The starting design is an 87-residue helical minibinder that lies along a largely helical surface of its target, a sequence from the retrovirus-related Pol polyprotein of transposon TNT 1-94 in Lithospermum erythrorhizon. All structures and outcomes described here are computed predictions, and real binding may differ.

Target sequence: MSDEKTLTKIPHFDGHYDHWSELMENLLKVKGLWSMIEGGFVEPLDNALPNDHQMELLEESRVKDHQVKHYMFQAIEKTLFEQILDRRTSKIVWDALKKKYGGNAKVNR

Starting binder sequence: GTKEALKKLKEIKKEREKIVEEEDLSEESKEKARKFIKRQYKRTKKLIKEFEEFEAEEIREYMLEDVLGDVKTGGLPLLIKSLKAEQ

Co-folded model of the target and the binder:
């Protein structure tokens, strides 16, 4: 819908995951956000405290992760949003959609 | 909604500025923390304004609460802990 109001670039999720995911991947790449799906949002791993440079990178990533969730949640219907129980990171949300609609649901989603 | 979230973000910023000034940190460390607070505020404010684009109120409120929660729990407390460990 708003959709293609020609002013919005966020592809609406209509159940056809493969097509939607290609469009969304391209959008995220153009915005410099695709890394949040590839690597995920990552907290420091070794329990060592981050220095100030690492803290800035972490905050930048945290903002990017929210931006990806923003786009994905704009793309889906409220009823689907309610079905995604773990929304901690954008990668978790992406993988949940892929698992539920990817591959074996190609025809009817 | 968004206006309330922006007000709360500003209150958090002010509370954190006070916390930094009261911490037992060098002036160099306090300046790093002040810059972090300022940048986090600016980035978060922009993000919150973008959430106006959500049509569904439930989703918008979720995202607003999620972002504000992250500001409260993750960034500055961890930075202060790190700066104290370096002293």
């Amino acid at each position: 819908m708003s959709d293609e109001k020609t002013l919005t670039k966020i592809p609406h999720f209509d159940g056809h995951y493969d097509h939607w995911s290609e469009l969304m991947e391209n959008l995220l790449k153009v915005k410099g956000l695709w890394s949040m799906i590839e690597g995920g949002f990552v907290e420091p791993l070794d329990n060592a405290l981050p220095n100030d440079h690492q803290m800035e990178l972490l905050e930048e990533s945290r903002v990017k992760d929210h931006q990806v969730k923003h786009y994905m949640f704009q793309a889906i219907e409220k009823t689907l949003f309610e079905q995604i129980l773990d929304r901690r990171t954008s990668k978790i949300v992406w993988d949940a959609l892929k698992k539920k609609y990817g591959g074996n649901a190609k025809v009817n989603r | 909604g968004t206006k309330e979230a922006l007000k709360k973000l500003k209150e958090i910023k002010k509370e954190r500025e006070k916390i930094v000034e009261e911490e037992d940190l060098s002036e160099e460390s306090k300046e790093k923390a002040r810059k972090f607070i300022k940048r986090q505020y600016k980035r978060t404010k922009k993000l919150i304004k973008e959430f106006e684009e959500f049509e569904a109120e439930e989703i918008r409120e979720y995202m607003l609460e999620d972002v504000l929660g992250d500001v409260k729990t993750g960034g500055l407390p961890l930075l202060i802990k790190s700066l104290k460990a370096e002293q």

The binder's second helix runs along the target, setting K32, R39 and R43 against the acidic target residues D52 and E56. In the following loop and third helix, binder F54, I59, Y62 and M63 gather around target F73 and F81. The fourth helix covers target L49, P50 and M55. Each candidate is made from, and compared with, the best design so far, called the incumbent.

## Candidate 1: L79M

Binder L79, in the fourth helix, rests against target D52 and M55. With methionine in its place, predicted binding is essentially unchanged, and the starting design remains the incumbent. M79 touches M55 but no longer D52, so a more flexible hydrophobic chain seems to add little.

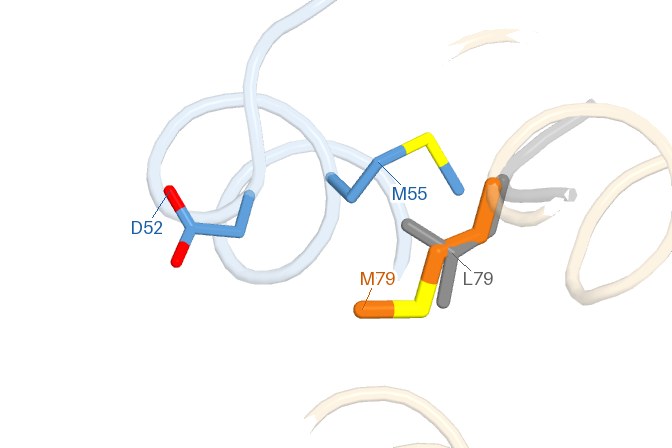
L79M is shown with the old side chain in gray, the new one in orange, and target D52 and M55 in blue. Throughout, dashed lines are the polar contacts of just the one model drawn; the text goes by what most predictions agree on, which may be fewer bonds.

## Candidate 2: L79Y

The same leucine, beside target D52 and M55, now becomes tyrosine. The candidate is a better predicted binder and takes over as the incumbent. Y79 keeps both contacts and adds a hydrogen bond to D52, while binder S82 settles against target P50. Tyrosine plausibly suits this mixed site by offering a ring to the methionine and a hydroxyl to the carboxylate.

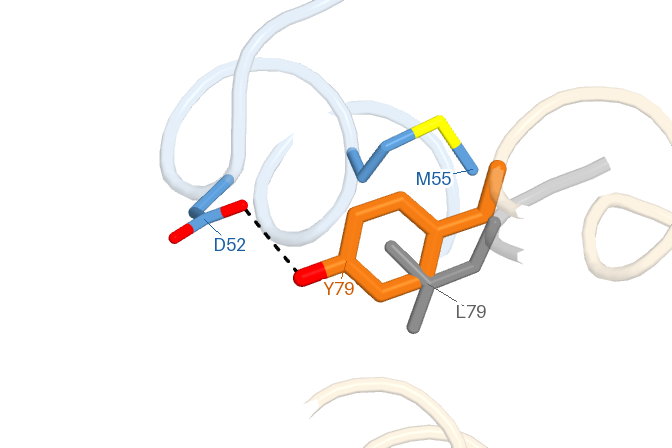
L79Y is shown beside target D52 and M55.

## Candidate 3: E58D

In the third helix, binder E58 forms a salt bridge with target K78 but also lies near the similarly charged target E82. Shortening it to aspartate leaves predicted binding about the same, and the change is dropped. D58 retains both the attraction and the potential repulsion, which probably explains the tie.

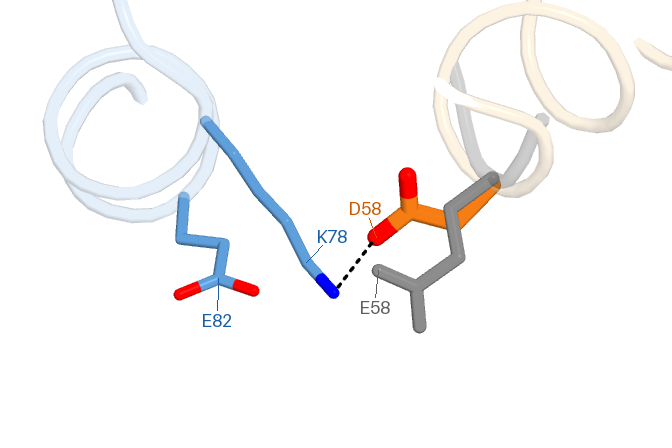
E58D is shown with target K78 and E82.

## Candidate 4: D70E

Binder D70, also in the third helix, touches target R62 and hydrogen-bonds to target H66. Glutamate here is computed to be neutral and is not kept. E70 reaches both residues but loses the hydrogen bond. Elsewhere, binder T44 gains a bond to R62 and binder K81 loses one to the backbone of target D46, so gains and losses may cancel.

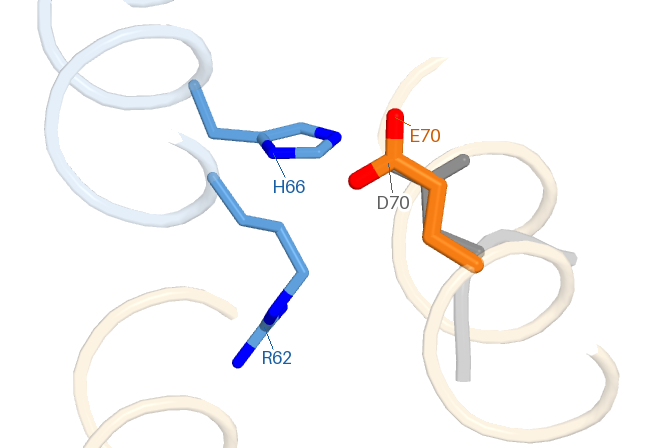
D70E is shown with target R62 and H66.

## Candidate 5: F51Q

Glutamine replaces binder F51, whose ring lies against target H70 near the end of the second helix. By the model, the candidate is about as likely to bind as the incumbent, which stands. Q51 hydrogen-bonds to H70, suggesting that this histidine, being both aromatic and polar, accepts either kind of partner.

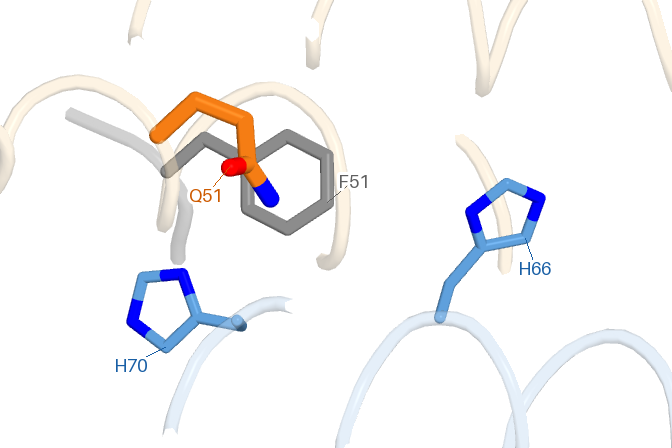
F51Q is shown near target H66 and H70.

## Candidate 6: R43L

Binder R43, in the second helix, forms salt bridges with target E56 and E60 and touches V63. Leucine makes no appreciable difference to predicted binding, so arginine stays. L43 keeps only the V63 contact, while binder R39 switches its salt bridge from E56 to E60. The charge at position 43 thus appears dispensable.

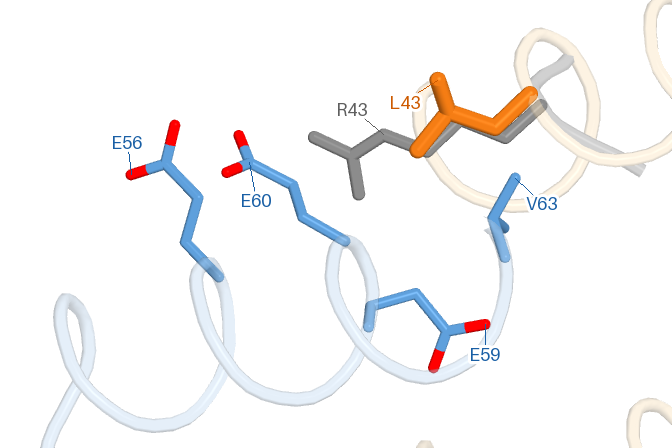
R43L is shown among target E56, E59, E60 and V63.

## Candidate 7: Q40V, D66N and D70S

Binder Q40, in the second helix, hydrogen-bonds to target E59 and becomes valine. In the third helix, D66 becomes asparagine and D70 serine; both aspartates bond to target H66, with D66 also pairing with target K69 and D70 touching target R62. Predicted binding is greatly reduced, and the candidate is discarded. The model cannot place it reliably, so no new contacts can be read. Altering several polar contacts together may be responsible, but no single change can be blamed.

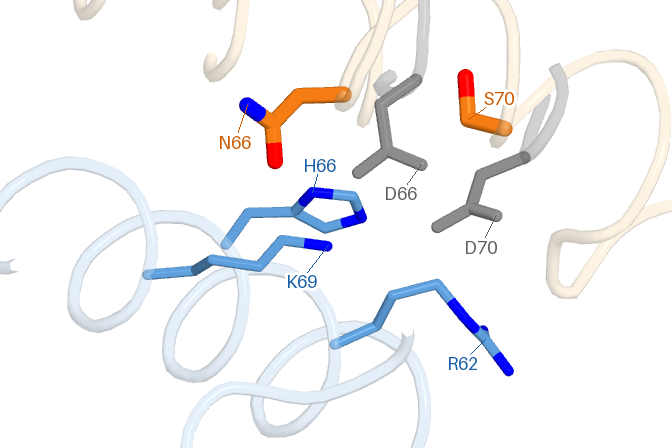
D66N and D70S are shown with target R62, H66 and K69.

## Candidate 8: R43L, F54Y and Y79L

Leucine replaces both binder R43, which meets target E56, E60 and V63, and binder Y79, which meets target D52 and M55. Tyrosine replaces F54, the binder loop residue nestled among target H70, F73 and Q74. The combination is computed to be neutral and is not adopted. Y54 preserves the ring contacts and adds hydrogen bonds to H70, whereas L43 loses its salt bridges and L79 the bond to D52. A gain at position 54 might offset a loss at 79, though neither is isolated here.

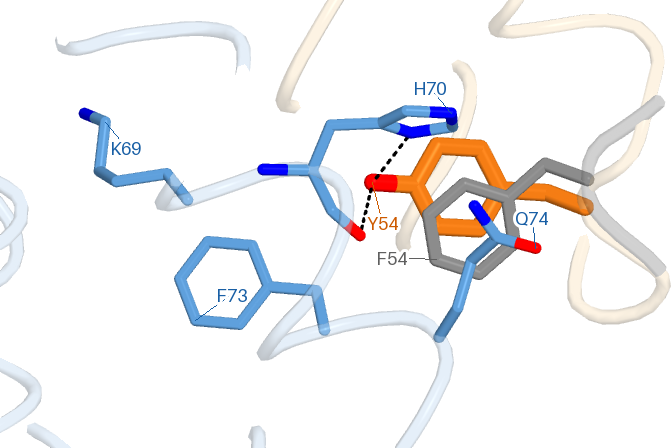
F54Y is shown with target K69, H70, F73 and Q74.

## Candidate 9: D66H, Y79L and K81W

Binder D66, the partner of target H66 and K69, becomes histidine, and Y79, beside target D52 and M55, returns to leucine. Tryptophan replaces K81 of the fourth helix, which touches target L49 and bonds to the backbone of D46. Predicted binding is comparable, and the incumbent stays. The new histidine only grazes target H66, while L79 and W81 keep their packing but lack the hydrogen bonds. The contacts do not explain why these losses cost so little.

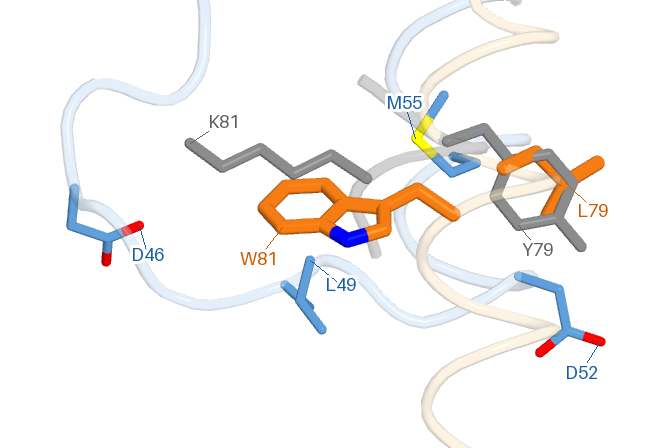
Y79L and K81W are shown with target D46, L49, D52 and M55.

## Candidate 10: D66G

Glycine removes the side chain of binder D66, which hydrogen-bonds to target H66 and forms a salt bridge with K69. The result is neither a better nor a poorer predicted binder, and aspartate is retained. G66 makes almost no contact. The aspartate's interactions may do little more than repay the cost of drawing a charge out of water.

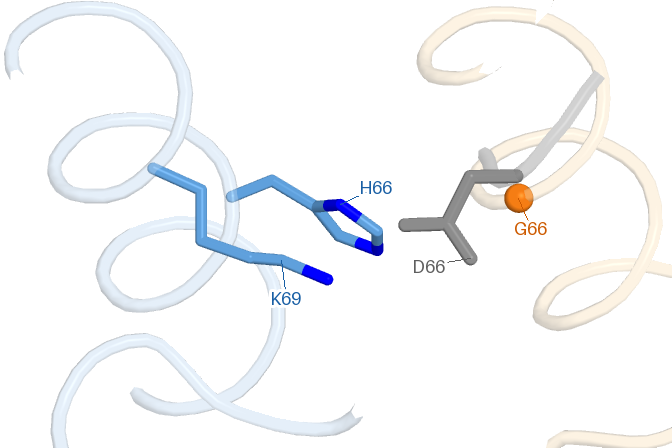
D66G is shown with target H66 and K69.

## Candidate 11: D70S

Serine replaces binder D70, this time as the only change, where the aspartate touches target R62 and bonds to H66. Predicted binding is improved, and the candidate becomes the incumbent. S70 scarcely reaches either residue, so added contacts cannot account for the gain. Since glutamate is neutral here, one possibility is that a small, uncharged side chain avoids the cost of partly burying a carboxylate.

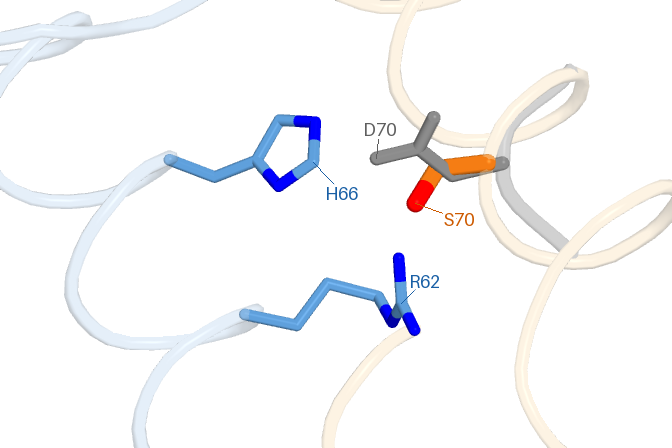
D70S is shown beside target R62 and H66.

## Candidate 12: L78F

Binder L78, in the fourth helix, sits among target P44, P50 and M55. Enlarging it to phenylalanine has little effect on predicted binding, and leucine stays. F78 keeps both prolines as neighbors and exchanges M55 for target D46, so the ring apparently shifts the packing without improving it.

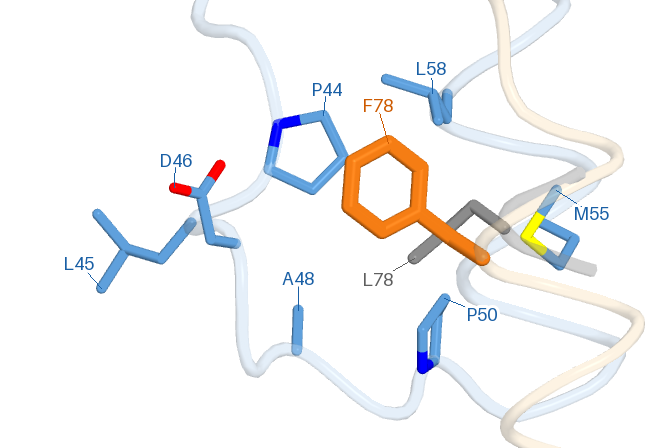
L78F is shown with target P44, D46, P50, M55 and nearby residues.

## Candidate 13: Q40Y, E58K and S70T

Binder Q40, bonded to target E59, becomes tyrosine; E58, paired with target K78 near E82, becomes lysine; and S70, at the fringe of target R62 and H66, becomes threonine. By the model, this candidate is less likely to bind, and it is set aside. Y40 touches E59 and V63 without the hydrogen bond, K58 lies against the like-charged K78, and T70 presses on R62 and H66. The lost bond, charge repulsion or renewed bulk at position 70 could each contribute.

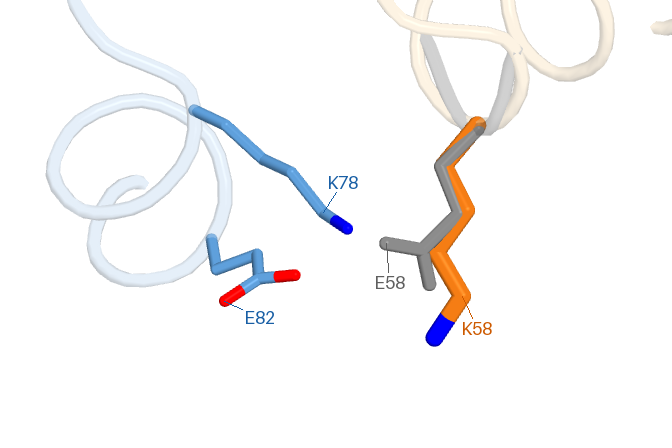
E58K is shown with target K78 and E82.

## Candidate 14: E53A, E58Q and L78F

Alanine replaces binder E53, which bonds to target H70 from the end of the second helix. Glutamine replaces E58, the salt-bridge partner of target K78, and phenylalanine replaces L78, among target P44, P50 and M55. Predicted binding holds level, and none of the changes is carried forward. A53 has little contact, Q58 touches target K78 and F81, and F78 again trades M55 for D46. Neutralizing position 58 removes both the attraction to K78 and the repulsion from target E82, which may roughly balance.

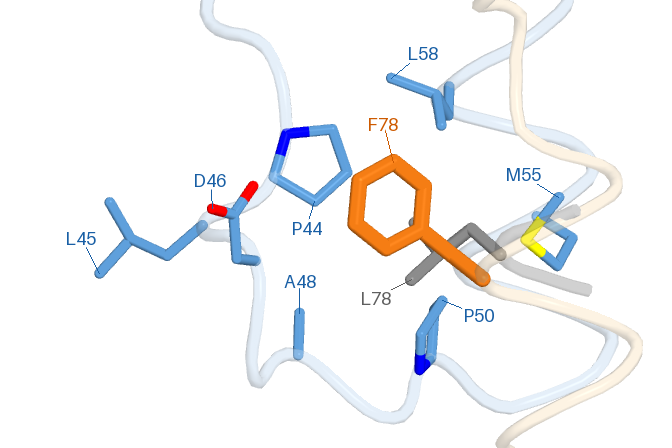
L78F is shown among target residues including P44, D46, P50 and M55.

## Candidate 15: F54V

Binder F54, whose ring contacts target H70, F73 and Q74, is cut down to valine. The change is computed to be unfavorable and is rejected. V54 loses F73 and only brushes H70 and Q74, and binder E53 loses its hydrogen bond to H70. Together with the tolerance of tyrosine in candidate 8, this suggests that the site needs the reach and flat surface of an aromatic ring.

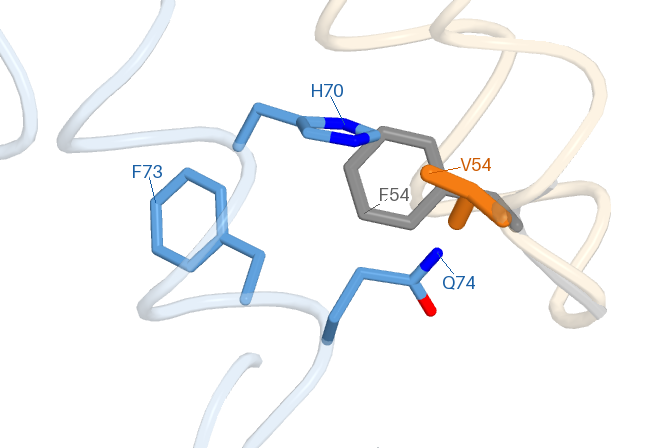
F54V is shown with target H70, F73 and Q74.

## Candidate 16: Y79N

Asparagine replaces binder Y79, which lies against target D52 and M55 and hydrogen-bonds to D52. The candidate is a far poorer predicted binder, so tyrosine stays. No dependable bound arrangement emerges from which to read contacts. Because leucine and methionine are tolerated here, the likely problem is that a short polar side chain cannot cover M55, whatever its ability to form hydrogen bonds.

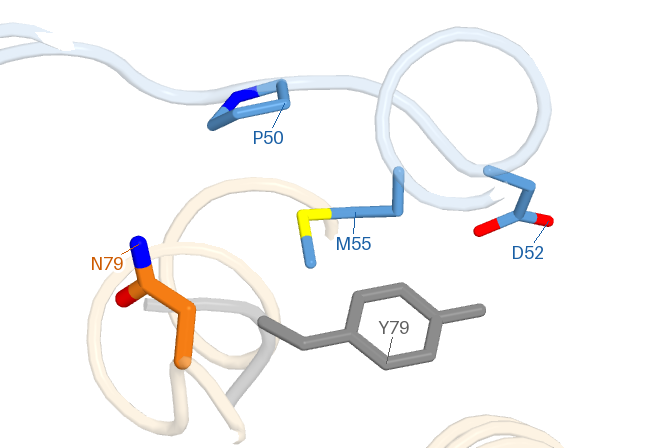
Y79N is laid onto the incumbent's pose, with target P50, D52 and M55.

## Candidate 17: E50M, A56D and G74K

Binder E50, in the second helix, bonds to target H70 through its own backbone and becomes methionine. In the binder's loops, A56, which has no consistent target contact, becomes aspartate, and G74, which only skims target R62, becomes lysine. Predicted binding is improved, and all three changes enter the incumbent. M50 lies against target H70 and Y71, D56 forms a salt bridge with target K78, and K74 reaches target E43 and R62. A broader interface is the probable reason, although the credit cannot be divided among the changes.

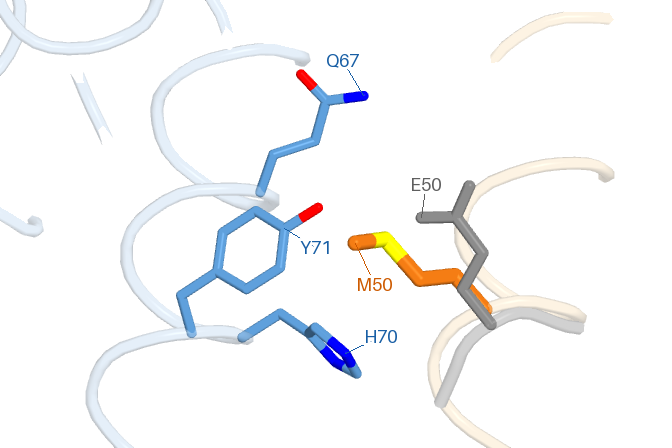
E50M is shown with target Q67, H70 and Y71.

## Candidate 18: E53Q

Binder E53 touches and hydrogen-bonds to target H70, and its backbone bonds to target Q74. With glutamine there, predicted binding is effectively unchanged, and the incumbent stands. Q53 reproduces all these contacts, suggesting that they do not depend on a negative charge.

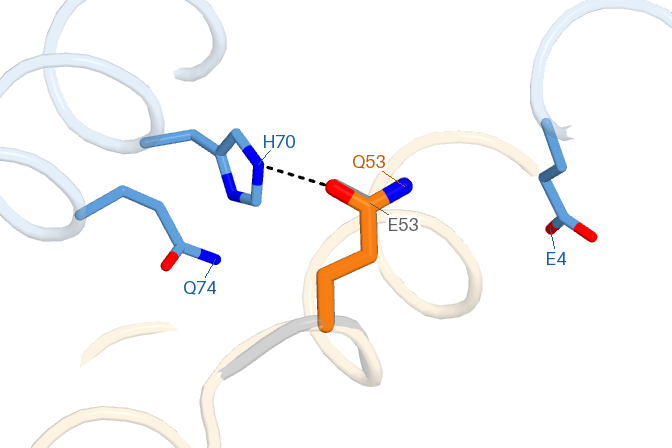
E53Q is shown with target E4, H70 and Q74.

## The final design and the target's preferences

Candidate 17 is the best design overall, carrying E50M, A56D, D70S, G74K and L79Y. It is a far better predicted binder than the starting design, and its interface is modelled with confidence.

Final binder sequence: GTKEALKKLKEIKKEREKIVEEEDLSEESKEKARKFIKRQYKRTKKLIKMFEEFEDEEIREYMLEDVLGSVKTKGLPLYIKSLKAEQ

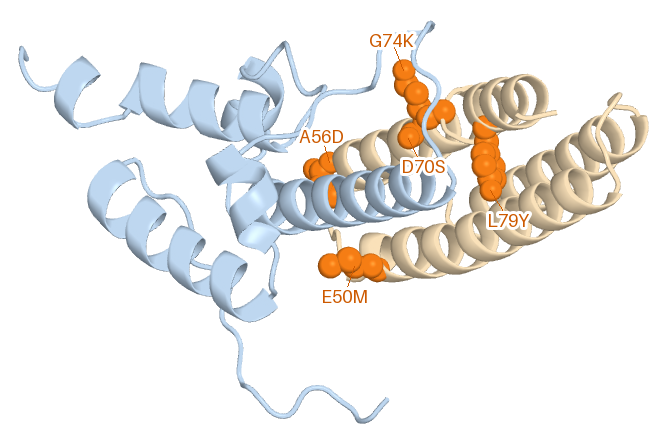
The final complex is shown with the target in pale blue, the binder in pale orange, and side chains that differ from the start as orange spheres.

The predictions favor substantial side chains at two separate anchors on the binder. Position 54 appears to need an aromatic ring against target H70, F73 and Q74, and valine falls short. Position 79 appears to need hydrophobic bulk over target M55, with short polar residues such as asparagine best avoided. Tyrosine, which also bonds to target D52, does best among the single changes there, although leucine suffices in some combinations. Binder I59, Y62 and M63 cover target F73 and F81, but their importance is untested.

Around these anchors, the predictions favor serine over an acid at binder position 70. They also favor, as a group, a hydrophobic M50 beside target H70 and Y71, an acidic D56 facing target K78, and a long K74 reaching target E43 and R62. The charges at binder positions 43, 53, 58 and 66 each seem dispensable in at least one setting, so a modelled salt bridge or hydrogen bond need not be a valuable one. More tentatively, since the evidence comes from combined changes, the predictions favor keeping binder Q40 bonded to target E59, avoiding a positive charge at position 58 beside target K78, and not altering the polar contacts at positions 40, 66 and 70 all at once.